# Side-chain replacements in a minibinder against a Tepidimonas DUF1850 protein

The target is a DUF1850 domain-containing protein from Tepidimonas.

Target sequence: MAWALCVAWAASAALLTSPVSPDPDAGEALWPAGTLTLAWQHTIERVRWEEDYALPRASDEPPLLLATAARVRGSGAGMEPAPDARWQGGWYVWSPQRRLPALHLAHSAYATDHTLCLDGRCAPLTRWLPSAAPPTSGVVRLRACRAPD

Starting minibinder sequence: HVLKISVEEEVVSEEKIEEVVKKVRKFHEENIDPGDKELKAFLEALIEAIQIQLKQGPLYIYAGVIDGKAQVYFHPLGVFLSNQ

Structure prediction before any mutation:
Amino acid sequence: MAWALCVAWAASAALLTSPVSPDPDAGEALWPAGTLTLAWQHTIERVRWEEDYALPRASDEPPLLLATAARVRGSGAGMEPAPDARWQGGWYVWSPQRRLPALHLAHSAYATDHTLCLDGRCAPLTRWLPSAAPPTSGVVRLRACRAPD
Amino acid sequence: HVLKISVEEEVVSEEKIEEVVKKVRKFHEENIDPGDKELKAFLEALIEAIQIQLKQGPLYIYAGVIDGKAQVYFHPLGVFLSNQ
């Protein structure tokens, strides 16, 4: 059994517990991966933002995403870098080191604001969602999961 | 105009969550065409996501108006943003 990212449109009664297996009622798409990168351009501040996460490795780890890095390209008007941020090659970079049960992302059908990369394979966020007829806008949930046996 | 909210508490009270939700709703009501049903439905989904995400620790909310439509983003890993 390998760890994976489960991707779904969030339901109104969002799951607050993080079961290891996929949620069949949410129609989650399951993508085996060890790492993910979430990237977007902040349309209000017009800066590139990227965040790196690690999926669990051992079978006895809780299903949490570990935020390993975050970076913002350029000075970003109206935003301040984290206190531990370092300037590297045109980016402010820092290491958040937060564990999250899930990420909930705002998404619009007419905006391609988020790119999701799994183990270096990148596509618009919508390519990773289940193929059911998606709403024109909504909330996408990303969480660590494992395929059932 | 923009709205910036930084919630830095690891454990957020229900009262604080309600305060944040009210600010986001007020921003939308003041800056969005009330007849835009698609954006209103999107706002309700975003409010739910913000409420859930706030229970997981710090959250940074940024909202503005682009092309006559509100855009709301929230960042569990964002930098500190002061409300302006």

All structures and binding effects here are computed, so they are plausible estimates rather than measurements.

## Helix 2, strand 3 and the adjoining loops

The first mutant combines p.Glu38Tyr and p.Gln53Phe in the binder's helix 2, p.Phe74Asn in strand 3 and p.Pro76Ile in the following loop. Glu38 grazes target Thr136, Gln53 hydrogen-bonds to target Ala102 and His104, and Phe74 rests on that histidine. Pro76 touches target Leu100 and bonds through its backbone to target Arg98.

Computed binding goes down sharply, and no reliable complex emerges. Losing the glutamine's polar group or the proline's rigidity could be responsible, but the four effects cannot be separated. The starting design remains the template, the best design so far, from which each mutant is made and against which it is judged.

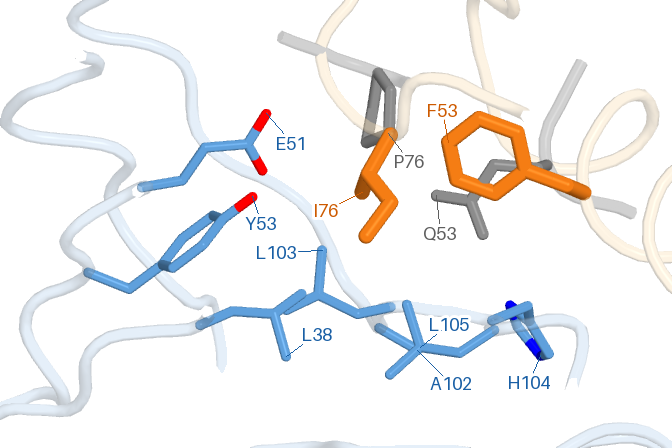
The sites of p.Gln53Phe and p.Pro76Ile, with old side chains in gray, new ones in orange and target residues, including Glu51, Ala102 and His104, in blue. Throughout, dashed lines are the polar contacts of just the one model drawn; the discussion ignores those that don't recur across predictions.

Next come p.Phe42Leu, p.Ala49Leu, p.Gln71Val and p.Leu77Phe. On helix 2, Phe42 lies against target Ala106, His107, Ser137 and Gly138, and Ala49 against target Val139. Gln71 in strand 3 brushes target Ile44, while the loop residue Leu77 nestles among target Glu51, Tyr53, Ala67, Pro96 and Arg98.

This mutant is expected to be a much weaker binder and cannot be placed with confidence. Crowding by the larger side chains at binder positions 49 and 77 is one possible cause.

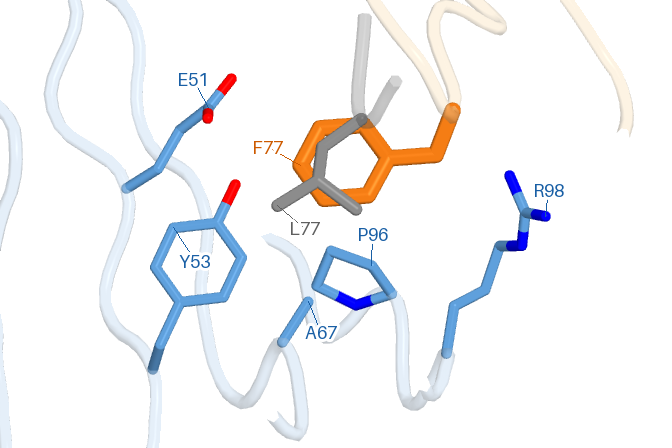
The p.Leu77Phe replacement among target Glu51, Tyr53, Ala67, Pro96 and Arg98.

Another mutant carries p.Ile52Met, p.Gln56Ile and p.Phe74Leu. Binder Ile52 and Phe74 both touch target His104, and Ile52 also reaches target Ala14. Gln56, at the end of helix 2, meets target Pro101 and hydrogen-bonds to target Arg98 and Ala102.

Predicted binding is essentially unchanged, so the template stays. Met52 contacts target Leu16 and His104, Leu74 only skims the histidine, and Ile56 keeps the proline contact without the hydrogen bonds. Those bonds may be worth little, as is common where water can take their place.

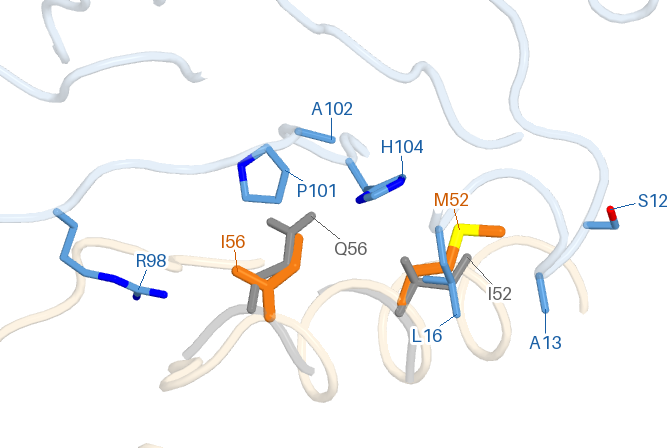
The p.Ile52Met and p.Gln56Ile replacements near target Leu16, Arg98, Pro101 and His104.

The single replacement p.Gly57Trp alters the loop after helix 2, where the glycine makes only faint contact with target Arg98. It is computed to be strongly unfavorable, with no dependable binding geometry. Glycine permits backbone angles that other residues resist, so tryptophan may distort the turn or simply lack room.

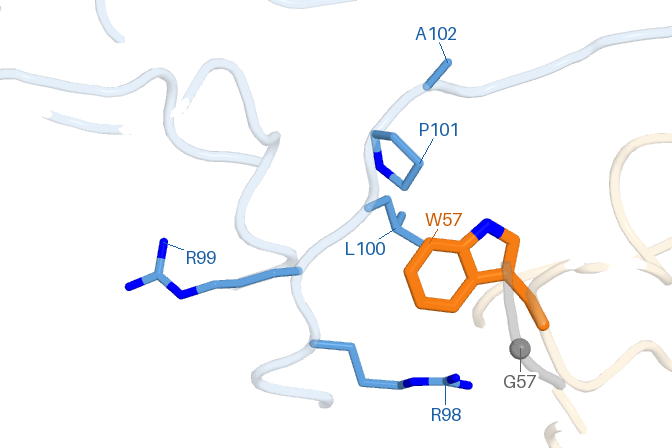
The p.Gly57Trp replacement beside target residues Arg98 to Ala102.

In strand 3, p.His75Ser replaces a histidine that leans on target Trp40 and hydrogen-bonds to target His42. Computed binding goes up, and this mutant becomes the template. Ser75 still touches target Trp40 but now bonds to target Glu51, and binder Tyr73 also reaches that tryptophan. A small hydroxyl-bearing side chain probably suits this spot, between aromatic rings and a carboxylate, better than an imidazole does.

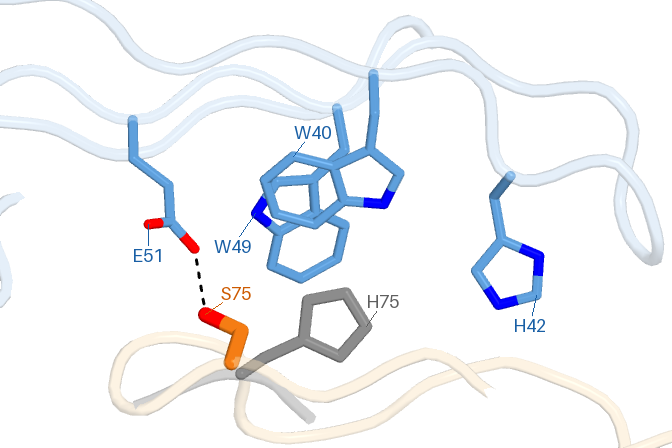
The p.His75Ser replacement with target Trp40, His42, Trp49 and Glu51.

Back on helix 2, p.Ala49Val adds two methyl groups to a residue that sits against target His104 and Val139. The mutant is predicted to bind far more weakly. Val49 keeps both neighbors and adds target Ala106, while binder Gln53 and Tyr73 lose hydrogen bonds to target Ala102 and Thr43, respectively. The branched side chain may wedge the helix outward and shift the whole binder, so an added contact need not mean a better fit.

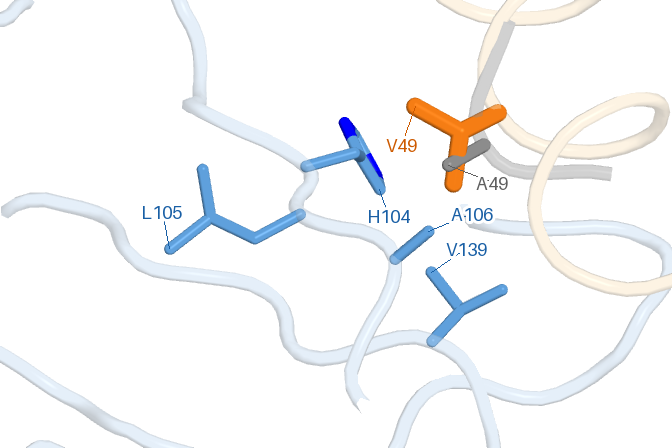
The p.Ala49Val replacement facing target His104, Ala106 and Val139.

The following mutant joins p.Phe42Thr, p.Gln53Phe, p.Gln56Phe and p.Leu81Trp. In the template, Phe42 covers target Ala106, His107, Ser108 and Ala111. The two glutamines supply hydrogen bonds to target Arg98, Ala102 and His104, and Leu81 in the C-terminal loop touches target Met79.

Computed binding drops steeply, leaving no trustworthy complex to inspect. Removing one well-seated ring while adding three bulky aromatics elsewhere plausibly spoils the match in shape.

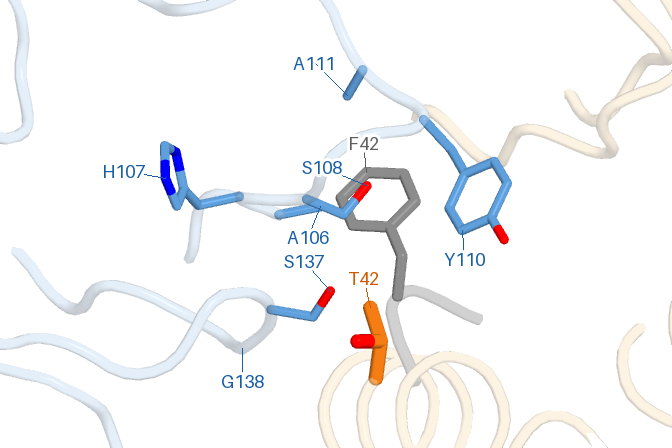
The p.Phe42Thr replacement near target Ala106, His107, Ser108 and Ala111.

With p.Ala49Glu, p.Ile52Thr and p.Ser75Gln, two helix residues adjoining target His104 change along with the serine bonded to target Glu51. A much weaker binder is expected, and its position on the target is uncertain. Binder positions 49 and 75 have each fared better with the smaller residue, so lengthening them is a likely cause, perhaps worsened by burying a charge at 49.

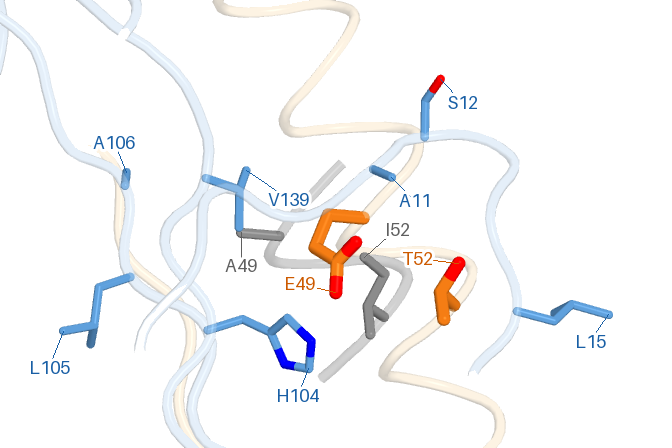
The p.Ala49Glu and p.Ile52Thr replacements with target Leu15, His104 and Val139.

On its own, p.Glu48Ile puts a hydrophobic residue in place of a helix 2 glutamate that touches target Val139. The change is computed to be neutral and is not kept. Ile48 meets the same valine, which suggests that the carbon atoms of either side chain serve equally well.

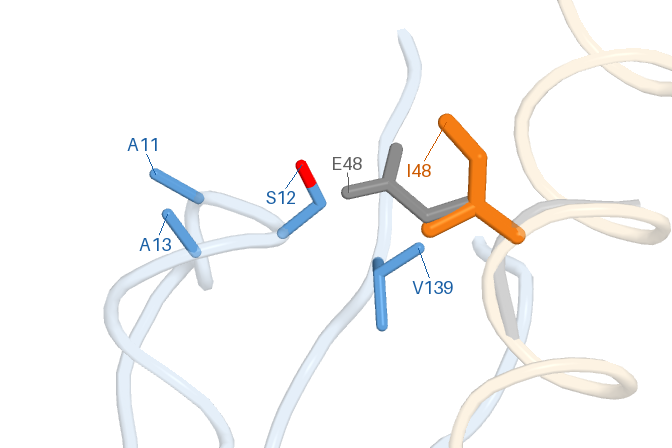
The p.Glu48Ile replacement beside target Ser12 and Val139.

The next set is p.Gln56Met, p.Ser75His, p.Pro76Glu and p.Asn83Lys. The backbones of binder Gln56 and Pro76 hydrogen-bond to target Arg98, Ser75 bonds to target Glu51, and Asn83 near the C terminus pairs backbone to backbone with target Gly78.

Computed binding goes down by a wide margin. Met56 keeps its bond to target Arg98, but Glu76 lacks one, and binder Pro58 loses its own. His75 touches target Trp40 and Trp49 without bonding to Glu51, and Lys83 has no lasting partner. Undoing the favorable serine probably contributes, as may loosening the loop that the proline holds beside the arginine.

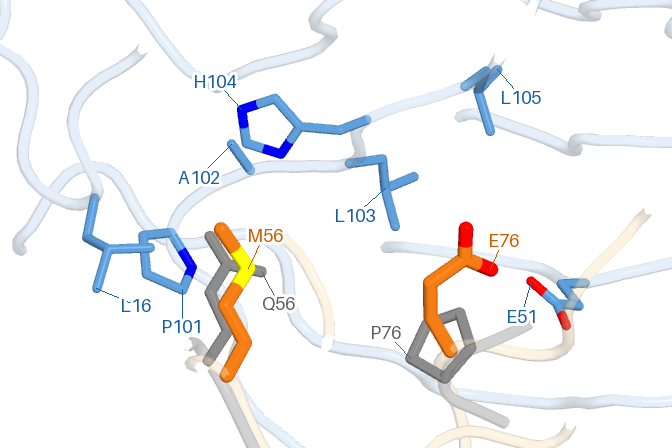
The p.Gln56Met and p.Pro76Glu replacements with target Glu51, Pro101 and Ala102.

Now p.Glu48Ile returns alongside p.Ile52Glu and p.Phe80Val. Glu48 contacts target Val139, Ile52 contacts target His104, and the loop residue Phe80 just reaches target Met79 and Glu80.

The mutant is predicted to bind more tightly, and all three replacements enter the template. Ile48 lies against target Ser12 and Val139, Glu52 meets target Leu15 and His104, and Val80 remains peripheral. Binder Gln53 gives up its bond to target Ala102 but settles against Leu103 and His104, while binder Glu38 bonds to target Tyr110. Since p.Glu48Ile alone is neutral, the gain presumably requires at least one of its companions. Glutamate may be the better neighbor for the polar histidine.

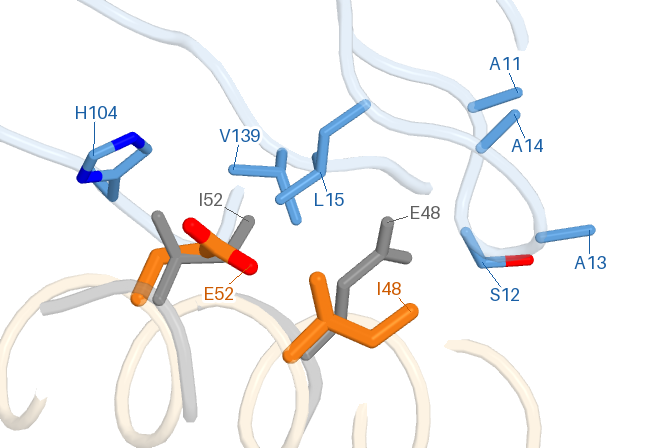
The p.Glu48Ile and p.Ile52Glu replacements near target Ser12, Leu15, His104 and Val139.

## The binder's sheet and its surroundings

A further mutant brings together p.Leu39Ser and p.Leu46Ser in helix 2, p.Tyr62Ala in strand 2 and p.Val80Phe. Leu39 has no consistent target contact, Leu46 touches target Ala106, and Val80 grazes target Glu80. Tyr62 spreads over target His42, Ile44 and Glu45, hydrogen-bonding to the glutamate.

The combination is computed to be favorable and becomes the template, restoring Phe80. Ala62 retains only target Ile44, and the serines and Phe80 contact the target faintly at most. However, binder Lys4 gains a salt bridge to target Glu45, binder Val2 reaches target Ile44, and binder Phe42 meets target Tyr110. Removing the tyrosine may let the target's loop approach the sheet, although no single replacement can be credited.

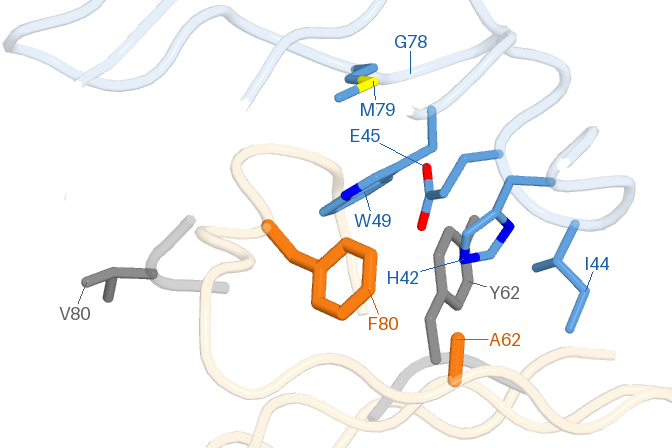
The p.Tyr62Ala and p.Val80Phe replacements with target His42, Ile44, Glu45 and Met79.

This template receives p.Gln56Met, p.Gly64Asn, p.Lys69Arg and p.Leu81Ile. Gln56 bonds to target Arg98 and Ala102, Gly64 in strand 2 brushes target Ile44, Lys69 in strand 3 rests on target Tyr110, and Leu81 lies on target Pro81 and Ala82.

Computed binding holds steady, and the template is retained. Met56 trades the bond to target Ala102 for nonpolar contact along Leu100 to Ala102. Asn64 meets target Ile44, Arg69 stays on the tyrosine, and Ile81 largely disengages. Small gains and losses may cancel.

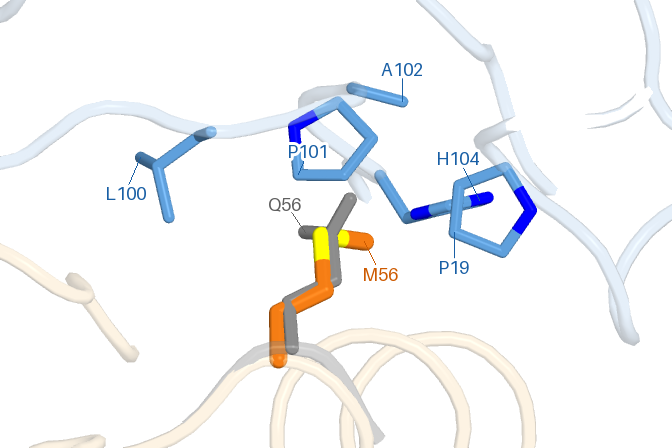
The p.Gln56Met replacement alongside target Leu100, Pro101 and Ala102.

Another combination is p.Glu38Gln, p.Gln56Met, p.Tyr73Met and p.Phe74Leu. Glu38 touches target Tyr110, Gln56 sits by target Pro101, and Phe74 skims target His104 to Ala106. Tyr73 lies along target Trp40 to Ile44, hydrogen-bonding to Gln41 and Thr43 in that stretch.

The mutant is predicted to bind about as well as the template and is set aside. Met73 touches target His42 and Thr43 without hydrogen bonds, Met56 stays by the proline, and Leu74 remains marginal. New bonds from the Gln38 backbone to target Tyr110 and from binder Tyr60 to target Glu45 may compensate.

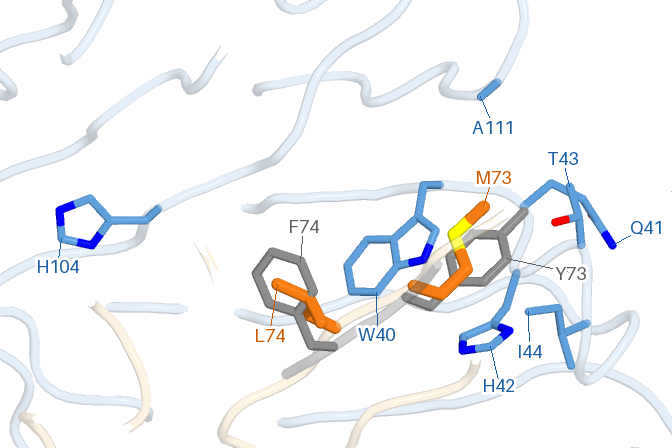
The p.Tyr73Met and p.Phe74Leu replacements near target Trp40, His42, Thr43 and His104.

The replacement p.Leu77Ile moves the branch point of the side chain enclosed by target Glu51, Tyr53, Ala67, Pro96 and Arg98. Predicted affinity hardly moves, and leucine stays. Ile77 keeps all these neighbors and the backbone bond to target Trp94, so the pocket appears to accept either aliphatic shape at this size.

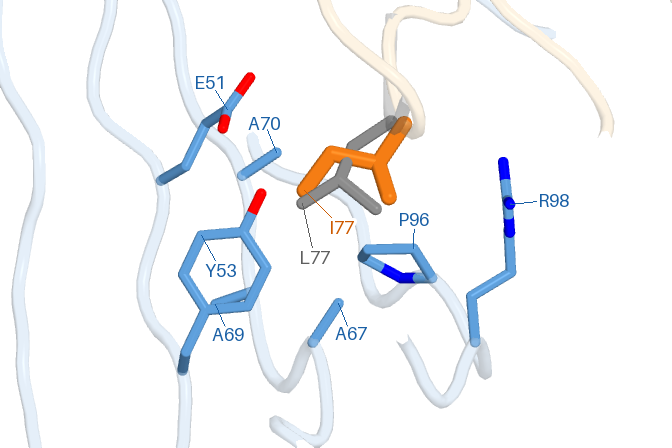
The p.Leu77Ile replacement among target Tyr53, Ala67, Pro96 and Arg98.

Next are p.Gln53Tyr, p.Ile66Thr, p.Tyr73Gln and p.Phe80Thr. Gln53 bonds to both the backbone and the side chain of target His104. Ile66 in strand 2 and Tyr73 both contact target Thr43, while Phe80 has no regular partner.

The set is computed to be neutral and is not carried forward. Tyr53 preserves the bond to the histidine's backbone, Thr66 and Gln73 bond to target Thr43, and Gln73 also bonds to target Trp40. Thr80 is barely involved. Different polar groups seem able to fill similar roles at these sites.

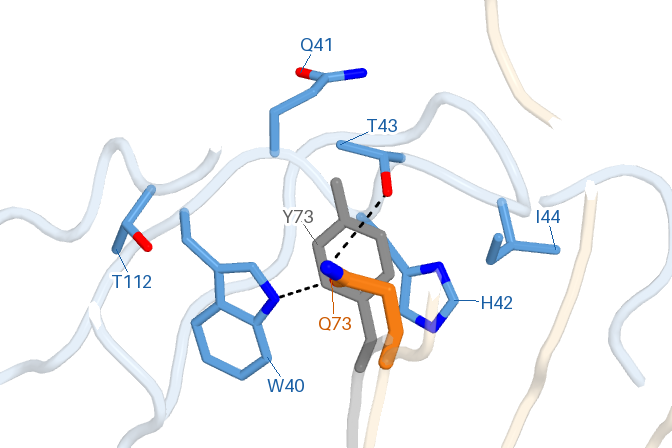
The p.Tyr73Gln replacement beside target residues Trp40 to Ile44.

## The helix face and the chain termini

One mutant groups p.Phe42Ile, p.Leu81Val and p.Asn83Ser. Phe42 spans target Ala106, His107, Ser108, Tyr110 and Ala111, Leu81 meets target Pro81 and Ala82, and Asn83 lightly touches target Gly78.

It is expected to be a comparable binder, leaving the template as it is. Ile42 keeps only target Ser108, Val81 loses steady contact, and Ser83 stays near the glycine. Binder Ala45 picks up target Ala106, but the contacts do not really explain why so much can be lost at no evident cost.

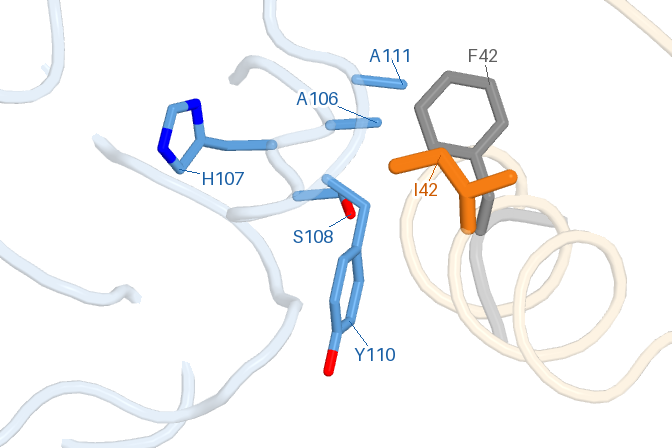
The p.Phe42Ile replacement with target Ala106, Ser108 and Tyr110.

In the C-terminal loop, p.Ser82Gly removes a side chain at a position that only brushes target Glu45, Gly78 and Met79. Computed binding stays level, and serine is retained. Gly82 still grazes the latter two residues, consistent with a position that contributes little.

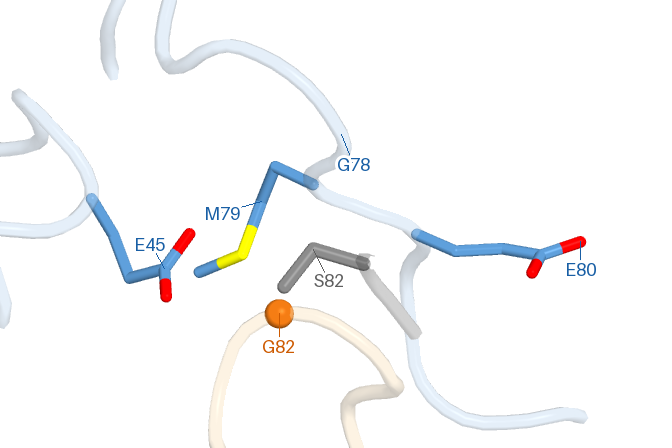
The p.Ser82Gly replacement near target Glu45, Gly78 and Met79.

The replacements p.Val2Phe, p.Ala49Thr and p.Gln53Phe are made together. Val2 near the N terminus touches target Ile44, Ala49 fits against target His104 and Val139, and Gln53 hydrogen-bonds to that histidine.

The mutant is predicted to bind more weakly. Phe2 stays on target Ile44, and Thr49 exchanges contact with target Val139 for a bond to the backbone of target Ala106. Phe53 lies on target Leu103 and His104 but makes no hydrogen bonds. The missing polar group at 53 and the extra bulk at 49 are both reasonable suspects.

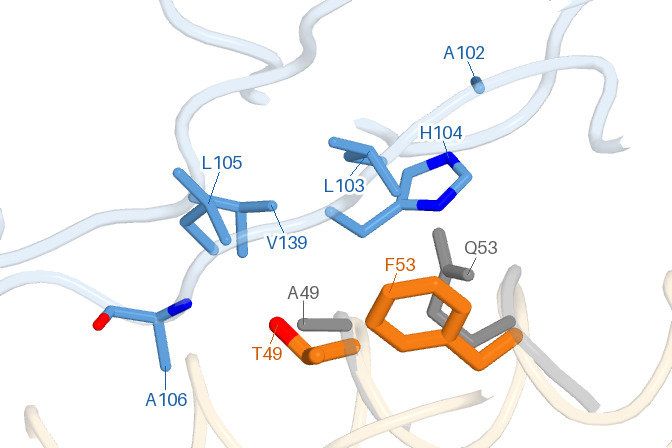
The p.Gln53Phe and p.Ala49Thr replacements facing target Leu103, His104, Ala106 and Val139.

## The whole interface

The best design overall is the current template: HVLKISVEEEVVSEEKIEEVVKKVRKFHEENIDPGDKESKAFLEASIIAIQEQLKQGPLYIAAGVIDGKAQVYFSPLGVFLSNQ

It differs from the start by p.Leu39Ser, p.Leu46Ser, p.Glu48Ile, p.Ile52Glu, p.Tyr62Ala and p.His75Ser. It is predicted to bind much more tightly, with a confidently modelled interface.

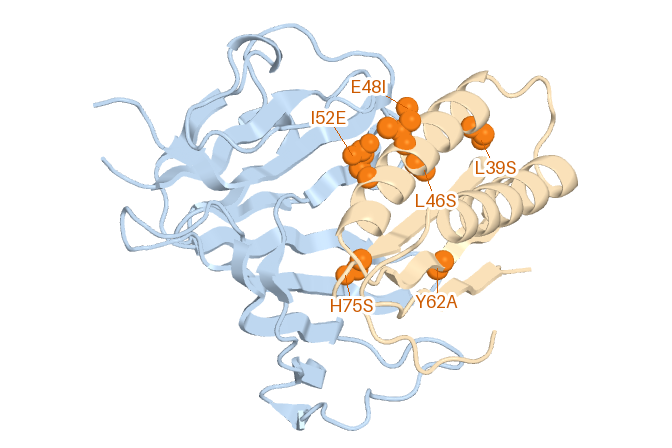
The complete complex, with the target in pale blue, the binder in pale orange and the side chains that differ from the start as orange spheres.

On helix 2, the predictions favor a very small residue at position 49, against target His104 and Val139, and a hydrogen-bonding side chain at 53, either glutamine or apparently tyrosine. Ile48 and Glu52 belong to a favorable combination, and the following turn prefers Gly57 to tryptophan.

In and beyond the binder's sheet, they favor serine at 75 for target Glu51, the only gain traced to a single replacement. They also support keeping Pro76 beside target Arg98, and leucine or isoleucine at 77 in the pocket by target Tyr53. A small residue at 62, with binder Lys4 paired to target Glu45, looks useful, though that evidence comes from a combined mutant. Binder Phe42 and Tyr73 make broad contacts yet tolerate some alternatives, as do position 56 and the tail from 80 to 83.

The clearest things to avoid, according to the predictions, are added bulk at binder position 49 and a large side chain at 57. Phenylalanine at 53 or 77, glutamine at 75 and loss of Pro76 appear only in combinations computed to be unfavorable, so they call for caution even though their individual costs are unknown.